Tuning an Antibody Against a Bacterial Thioredoxin

The target is a thioredoxin from Actinomycetota. Its binding site spans helices, loops and a short strand, mixing charged and hydrophobic side chains.

Target sequence: MLIGKPGCHLCDDARVVIDQVISQFRQENPAAEISYVEQNILEDEELLRIHHDEIPVLKINGLVHNFWKIDPERFRAALEKLVS

Starting antibody variable domains: VH: EVQLLESGGGLVQPGGSLRLSCAASGFTFSSHVMSWVRQAPGKGLEWVSSIYETGRFIYYADSVKGRFTISRDNSKNTLYLQMNSLRAEDTAVYYCARTGARGDSPPEEFGVWGQGTTVTVSS VL: QAVLTQPASLSASPGASASLTCTLRSGISVGNYSIYWYQQKPGSPPQYLLRYHDDFNKQQGSGVPSRFSGSKDASANAGILLISGLQSEDEADYYCMIITSSGDVFGGGTKLTVL

Numbering runs sequentially along each chain, and residues without a chain name belong to the target. Initially, the heavy chain meets K5, E45, L48, R49 and H52, while the light chain reaches E46, R49, D53, E54, H65 through W68, and R74. All structures and binding changes here are computed predictions, unconfirmed by measurement. Each step mutates the running best, and only improvements carry forward.

Problem 1. Which direction does predicted binding move with heavy-chain F57M and light-chain N57V?

Solution. Downward. The phenylalanine rests against E45 and L48, and the asparagine hydrogen-bonds to the backbone of H65 and F67. Valine's side chain cannot make such bonds, a plausible cost, though the variant cannot be placed reliably.

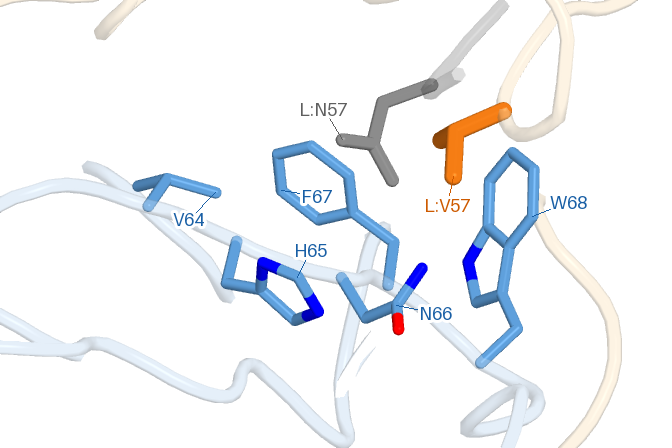
Light-chain N57V beside target V64 through W68, with the old side chain gray, the new one orange and target residues blue. In every panel, a dashed line is a polar contact in that particular model; the description keeps to bonds found in a majority of the models.

Problem 2. True or false: heavy-chain E53D and F57Y with light-chain H53L change predicted binding very little.

Solution. False; it deteriorates. The original residues form a salt bridge with K5 and touch E45, L48 and F67. The shorter aspartate might miss K5, but the new pose is too uncertain to tell.

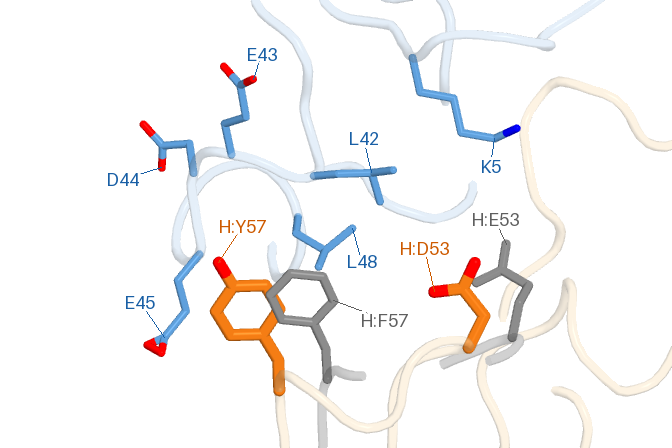
Heavy-chain F57Y and E53D with target K5, E45 and L48.

Problem 3. Should I expect heavy-chain G103R to boost binding?

Solution. No, expect a decline. This CDR-H3 glycine only grazes L10. No dependable pose emerges, but a bulky replacement may crowd or stiffen the loop.

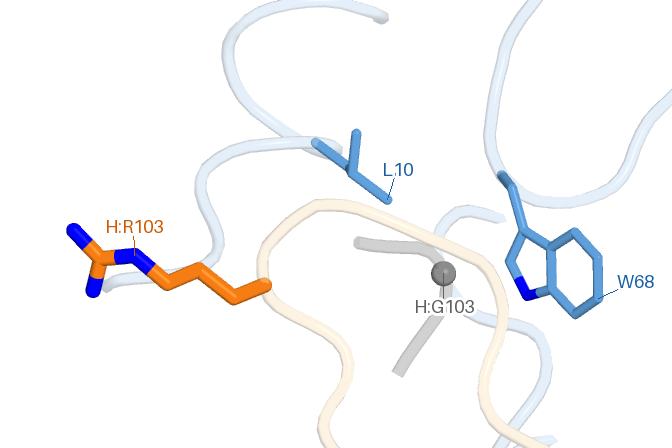
Heavy-chain G103R, overlaid on the earlier pose, near target L10 and W68.

Problem 4. Would heavy-chain E109R be a step backward?

Solution. No, a predicted step forward, and it is kept. The CDR-H3 glutamate has no stable partner, whereas arginine forms a salt bridge with D53. That pairing appears to outweigh the nearby positive charge of R49, although several hydrogen bonds also rearrange elsewhere.

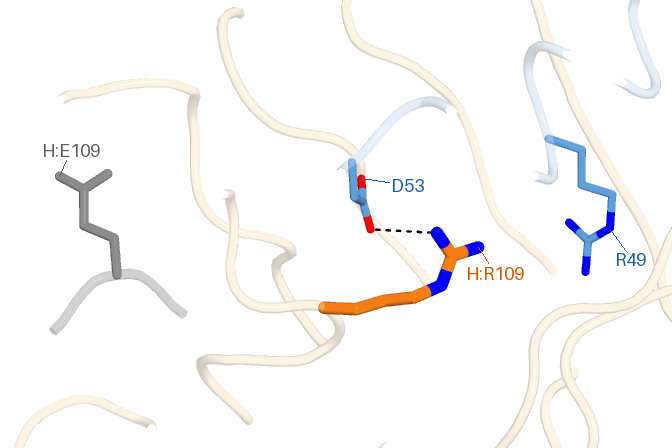
Heavy-chain E109R near target R49 and D53, with the earlier binder overlaid on the new pose.

Problem 5. Is predicted binding preserved, improved, or reduced following heavy-chain F57Y and P107N?

Solution. Reduced. Tyrosine keeps L48 but loses L42 and E45. Asparagine adds a hydrogen bond to the D53 backbone, yet heavy-chain R102 lets go of I55 and W68. The losses may outweigh the new bond.

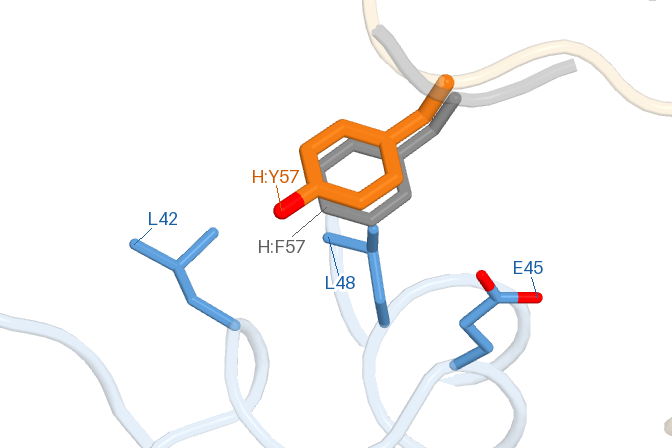
Heavy-chain F57Y with target L42, E45 and L48.

Problem 6. Which direction does modelled binding move with heavy-chain P106D and light-chain N57L?

Solution. Sharply downward, with no trustworthy pose. The proline lying against W68 is gone, as is the amide bonded to the backbone of H65 and F67. Both hydrophobic replacements of that asparagine accompany declines, suggesting its bonds matter, though neither is tested alone.

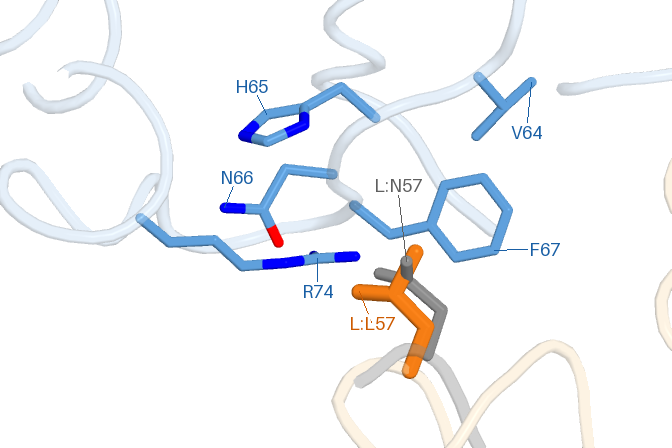
Light-chain N57L with target V64 through F67 and R74.

Problem 7. True or false: compared with the running best, heavy-chain R102L and S105Y change predicted binding very little.

Solution. False; it improves, and both carry forward. Leucine gives up arginine's hydrogen bond to the I55 backbone and nestles among K5, L48, H52 and I55. Tyrosine leans on W68, which serine only brushes. Better hydrophobic packing by CDR-H3 is a likely reason.

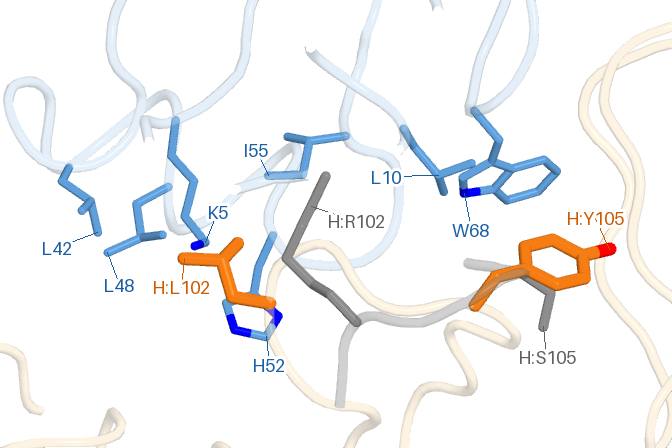
Heavy-chain R102L and S105Y near target K5, L48, H52, I55 and W68, with the earlier binder overlaid on the new pose.

Problem 8. Should I expect light-chain S34D, Y36F and T100N to boost binding?

Solution. No, expect a steep decline. In CDR-L1, aspartate replaces a hydrogen bond to E54 with a like charge, and phenylalanine lacks the hydroxyl that bonds to D53. Both seem ill suited to this acidic loop. The third position remains at the fringe of R49.

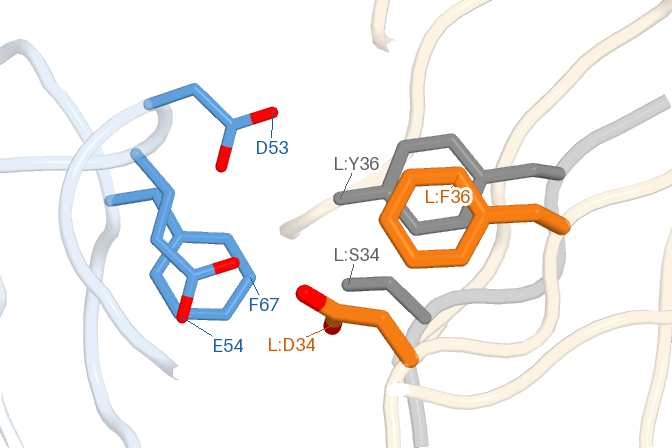
Light-chain S34D and Y36F with target D53, E54 and F67.

Problem 9. Would heavy-chain R56H and L102K be a step backward?

Solution. Yes, predicted binding worsens. The first position makes no lasting contact either way. Lysine loses all of leucine's packing, perhaps because its charge is unwelcome in a largely hydrophobic patch beside K5.

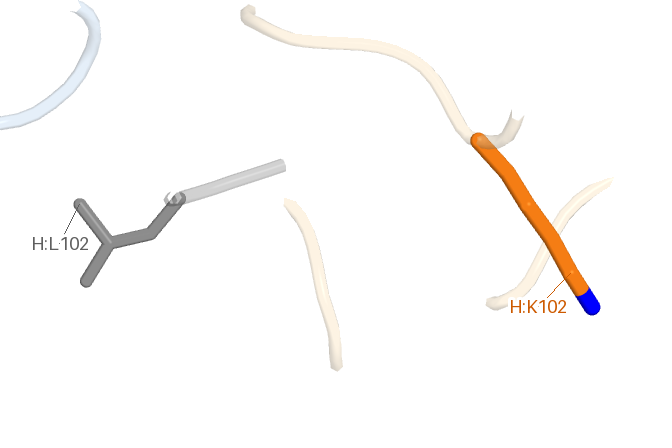
Heavy-chain L102K, with the earlier binder overlaid on the new pose and no target residue near enough to draw.

Problem 10. Is predicted binding preserved, improved, or reduced following heavy-chain P107N and light-chain S101I?

Solution. Improved, and both join the running best. In CDR-L3, isoleucine lies against E46, where serine offered a backbone hydrogen bond to R49. Asparagine keeps D53 but releases W68, while heavy-chain Y105 gains L10 and K69. The same proline mutation is part of the decline in step 5, so context may matter.

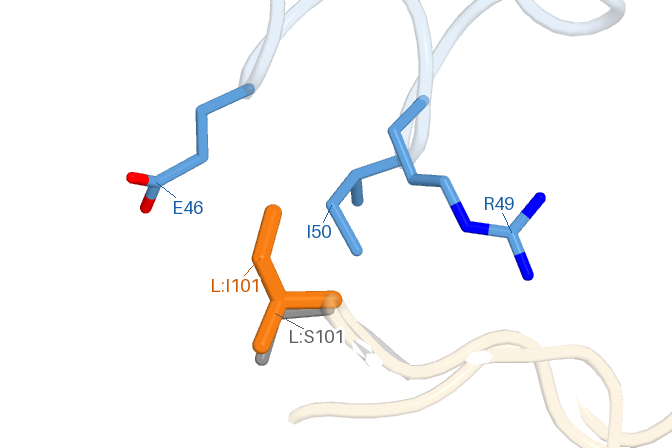
Light-chain S101I with target E46, R49 and I50.

Problem 11. Which direction does computed binding move with heavy-chain V33Y and L102R?

Solution. Far downward. Tyrosine touches H52 as valine does, but arginine abandons leucine's contacts with K5, I41, L42, H52 and I55. This echoes the lysine result, although tyrosine's bulk may contribute.

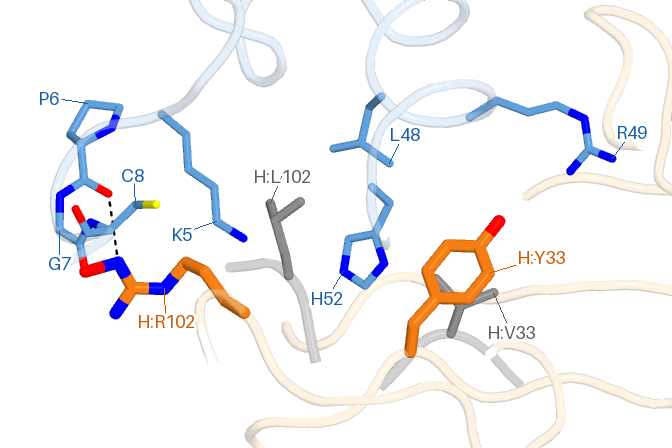
Heavy-chain L102R and V33Y with target K5, L48, R49 and H52.

Problem 12. True or false: heavy-chain F57Y with light-chain H53F and G103E changes predicted binding very little.

Solution. False; it improves, and all three are kept. Tyrosine retains E45 and L48. Phenylalanine retains V64 and F67, hydrophobic partners it may suit better than histidine does. The glutamate's backbone hydrogen-bonds to R49. Credit cannot be separated, and the tyrosine also appears in two earlier declines.

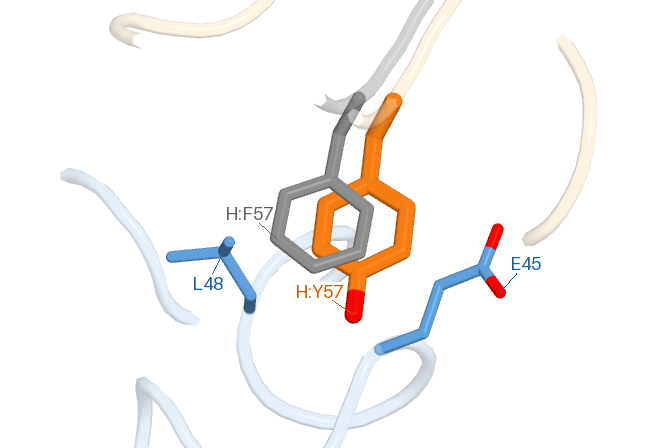
Heavy-chain F57Y with target E45 and L48.

Problem 13. Should I expect heavy-chain N107P and light-chain E103G to boost binding?

Solution. No, expect a decline. The backbone bond to R49 survives with glycine. Proline regains W68, but heavy-chain Y105 loses L10 and K69, reversing its gains in step 10. Asparagine may therefore help position that tyrosine.

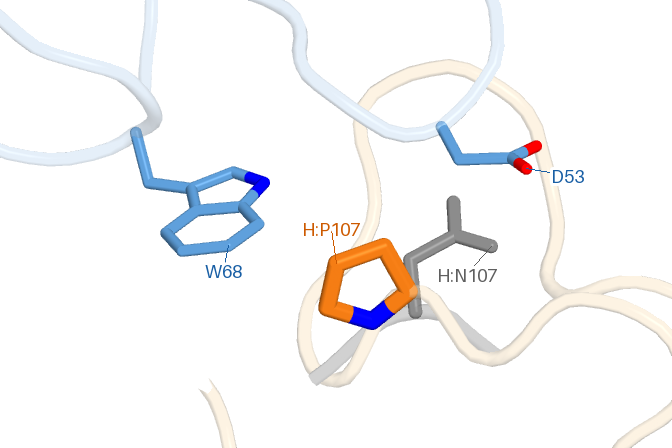
Heavy-chain N107P with target D53 and W68.

Problem 14. Would heavy-chain G103V and N107Q be a step backward?

Solution. Yes, modelled binding worsens. Glycine skims C8, L10 and I55, valine only I55, and glutamine keeps asparagine's contact with D53. Heavy-chain Y105 loses K69, hinting that the larger residues shift the loop.

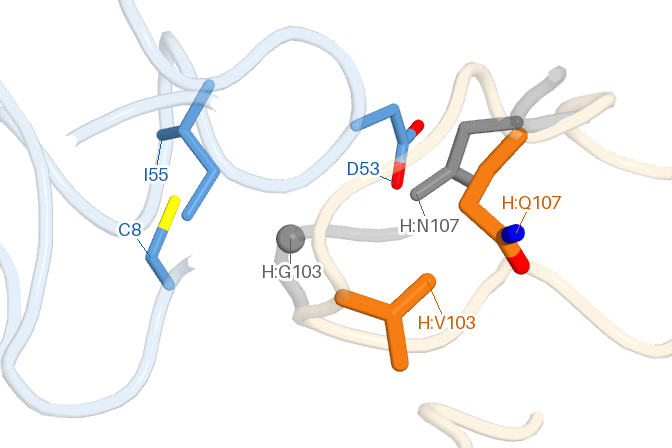
Heavy-chain N107Q and G103V with target C8, D53 and I55.

Problem 15. Is predicted binding preserved, improved, or reduced following light-chain S102Q?

Solution. Roughly preserved, so the running best stands. Both residues merely graze R49, and light-chain I101 loses its packing there at little apparent cost.

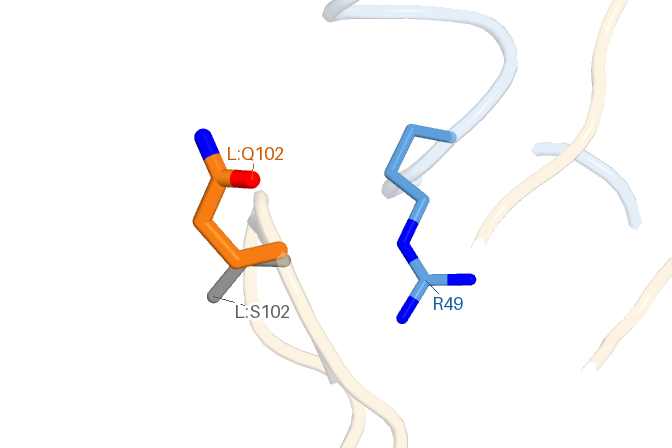
Light-chain S102Q with target R49.

Problem 16. Which direction does predicted binding move with heavy-chain V33T and Y105M plus light-chain S34V?

Solution. Downward. Threonine hydrogen-bonds to H52 and the new valine meets F67, but methionine keeps only L10 and W68, missing K69. Heavy-chain L102 also loses I41 and L42, and light-chain R51 loses its salt bridge to E54. Any of these losses could matter.

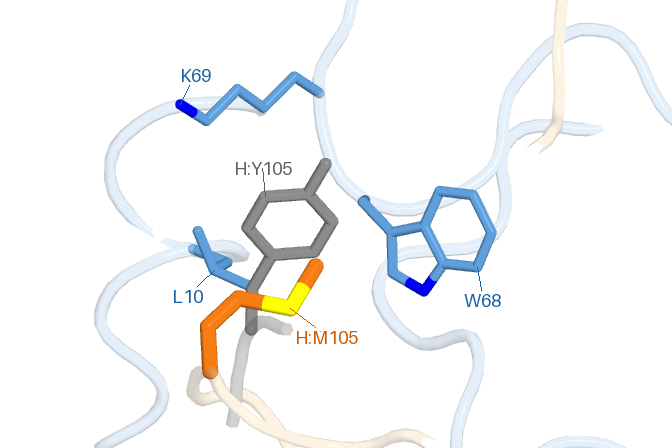
Heavy-chain Y105M with target L10, W68 and K69.

The overall best design comes from step 12 and is predicted to bind far better than the start, with a confidently modelled interface. It carries heavy-chain F57Y, R102L, S105Y, P107N and E109R, and light-chain H53F, S101I and G103E.

Final sequence: VH: EVQLLESGGGLVQPGGSLRLSCAASGFTFSSHVMSWVRQAPGKGLEWVSSIYETGRYIYYADSVKGRFTISRDNSKNTLYLQMNSLRAEDTAVYYCARTGALGDYPNERFGVWGQGTTVTVSS VL: QAVLTQPASLSASPGASASLTCTLRSGISVGNYSIYWYQQKPGSPPQYLLRYFDDFNKQQGSGVPSRFSGSKDASANAGILLISGLQSEDEADYYCMIITISEDVFGGGTKLTVL

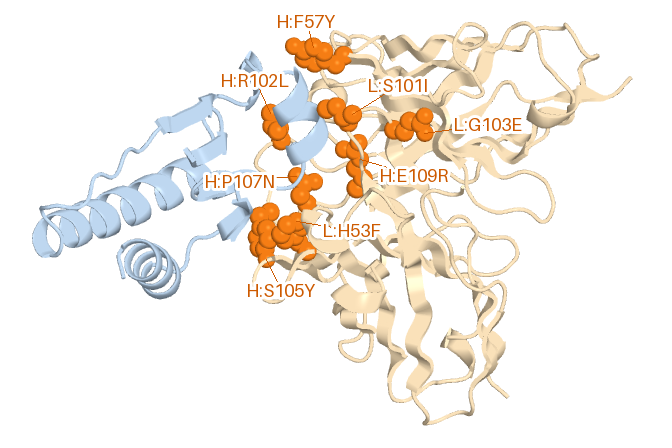
The final complex, with the target pale blue, the binder pale orange and mutated side chains as orange spheres.

The predictions favor a CDR-H3 that combines hydrophobic packing with well-placed charge. Heavy-chain L102 fills the patch around L48, H52 and I55, and aromatic heavy-chain Y105 spans L10, W68 and K69, perhaps helped by heavy-chain N107. The acidic D53 and E54 suit positive partners: light-chain R51 pairs with both, and heavy-chain R109, the only gain isolated by a single mutation, pairs with D53.

Around this core, the favored design sets aromatic heavy-chain Y52, Y57 and Y59 along E45 through H52, and light-chain F53 against V64 and F67. The amide of light-chain N57 bonds to the strand backbone, while hydrophobic light-chain I101 and acidic light-chain D104 hold R49. Mostly from combined mutations, the predictions argue against positive charge at heavy-chain 102, enlarging heavy-chain G103, hydrophobic replacements for light-chain N57, and adding an acid or removing hydrogen-bond donors opposite D53 and E54.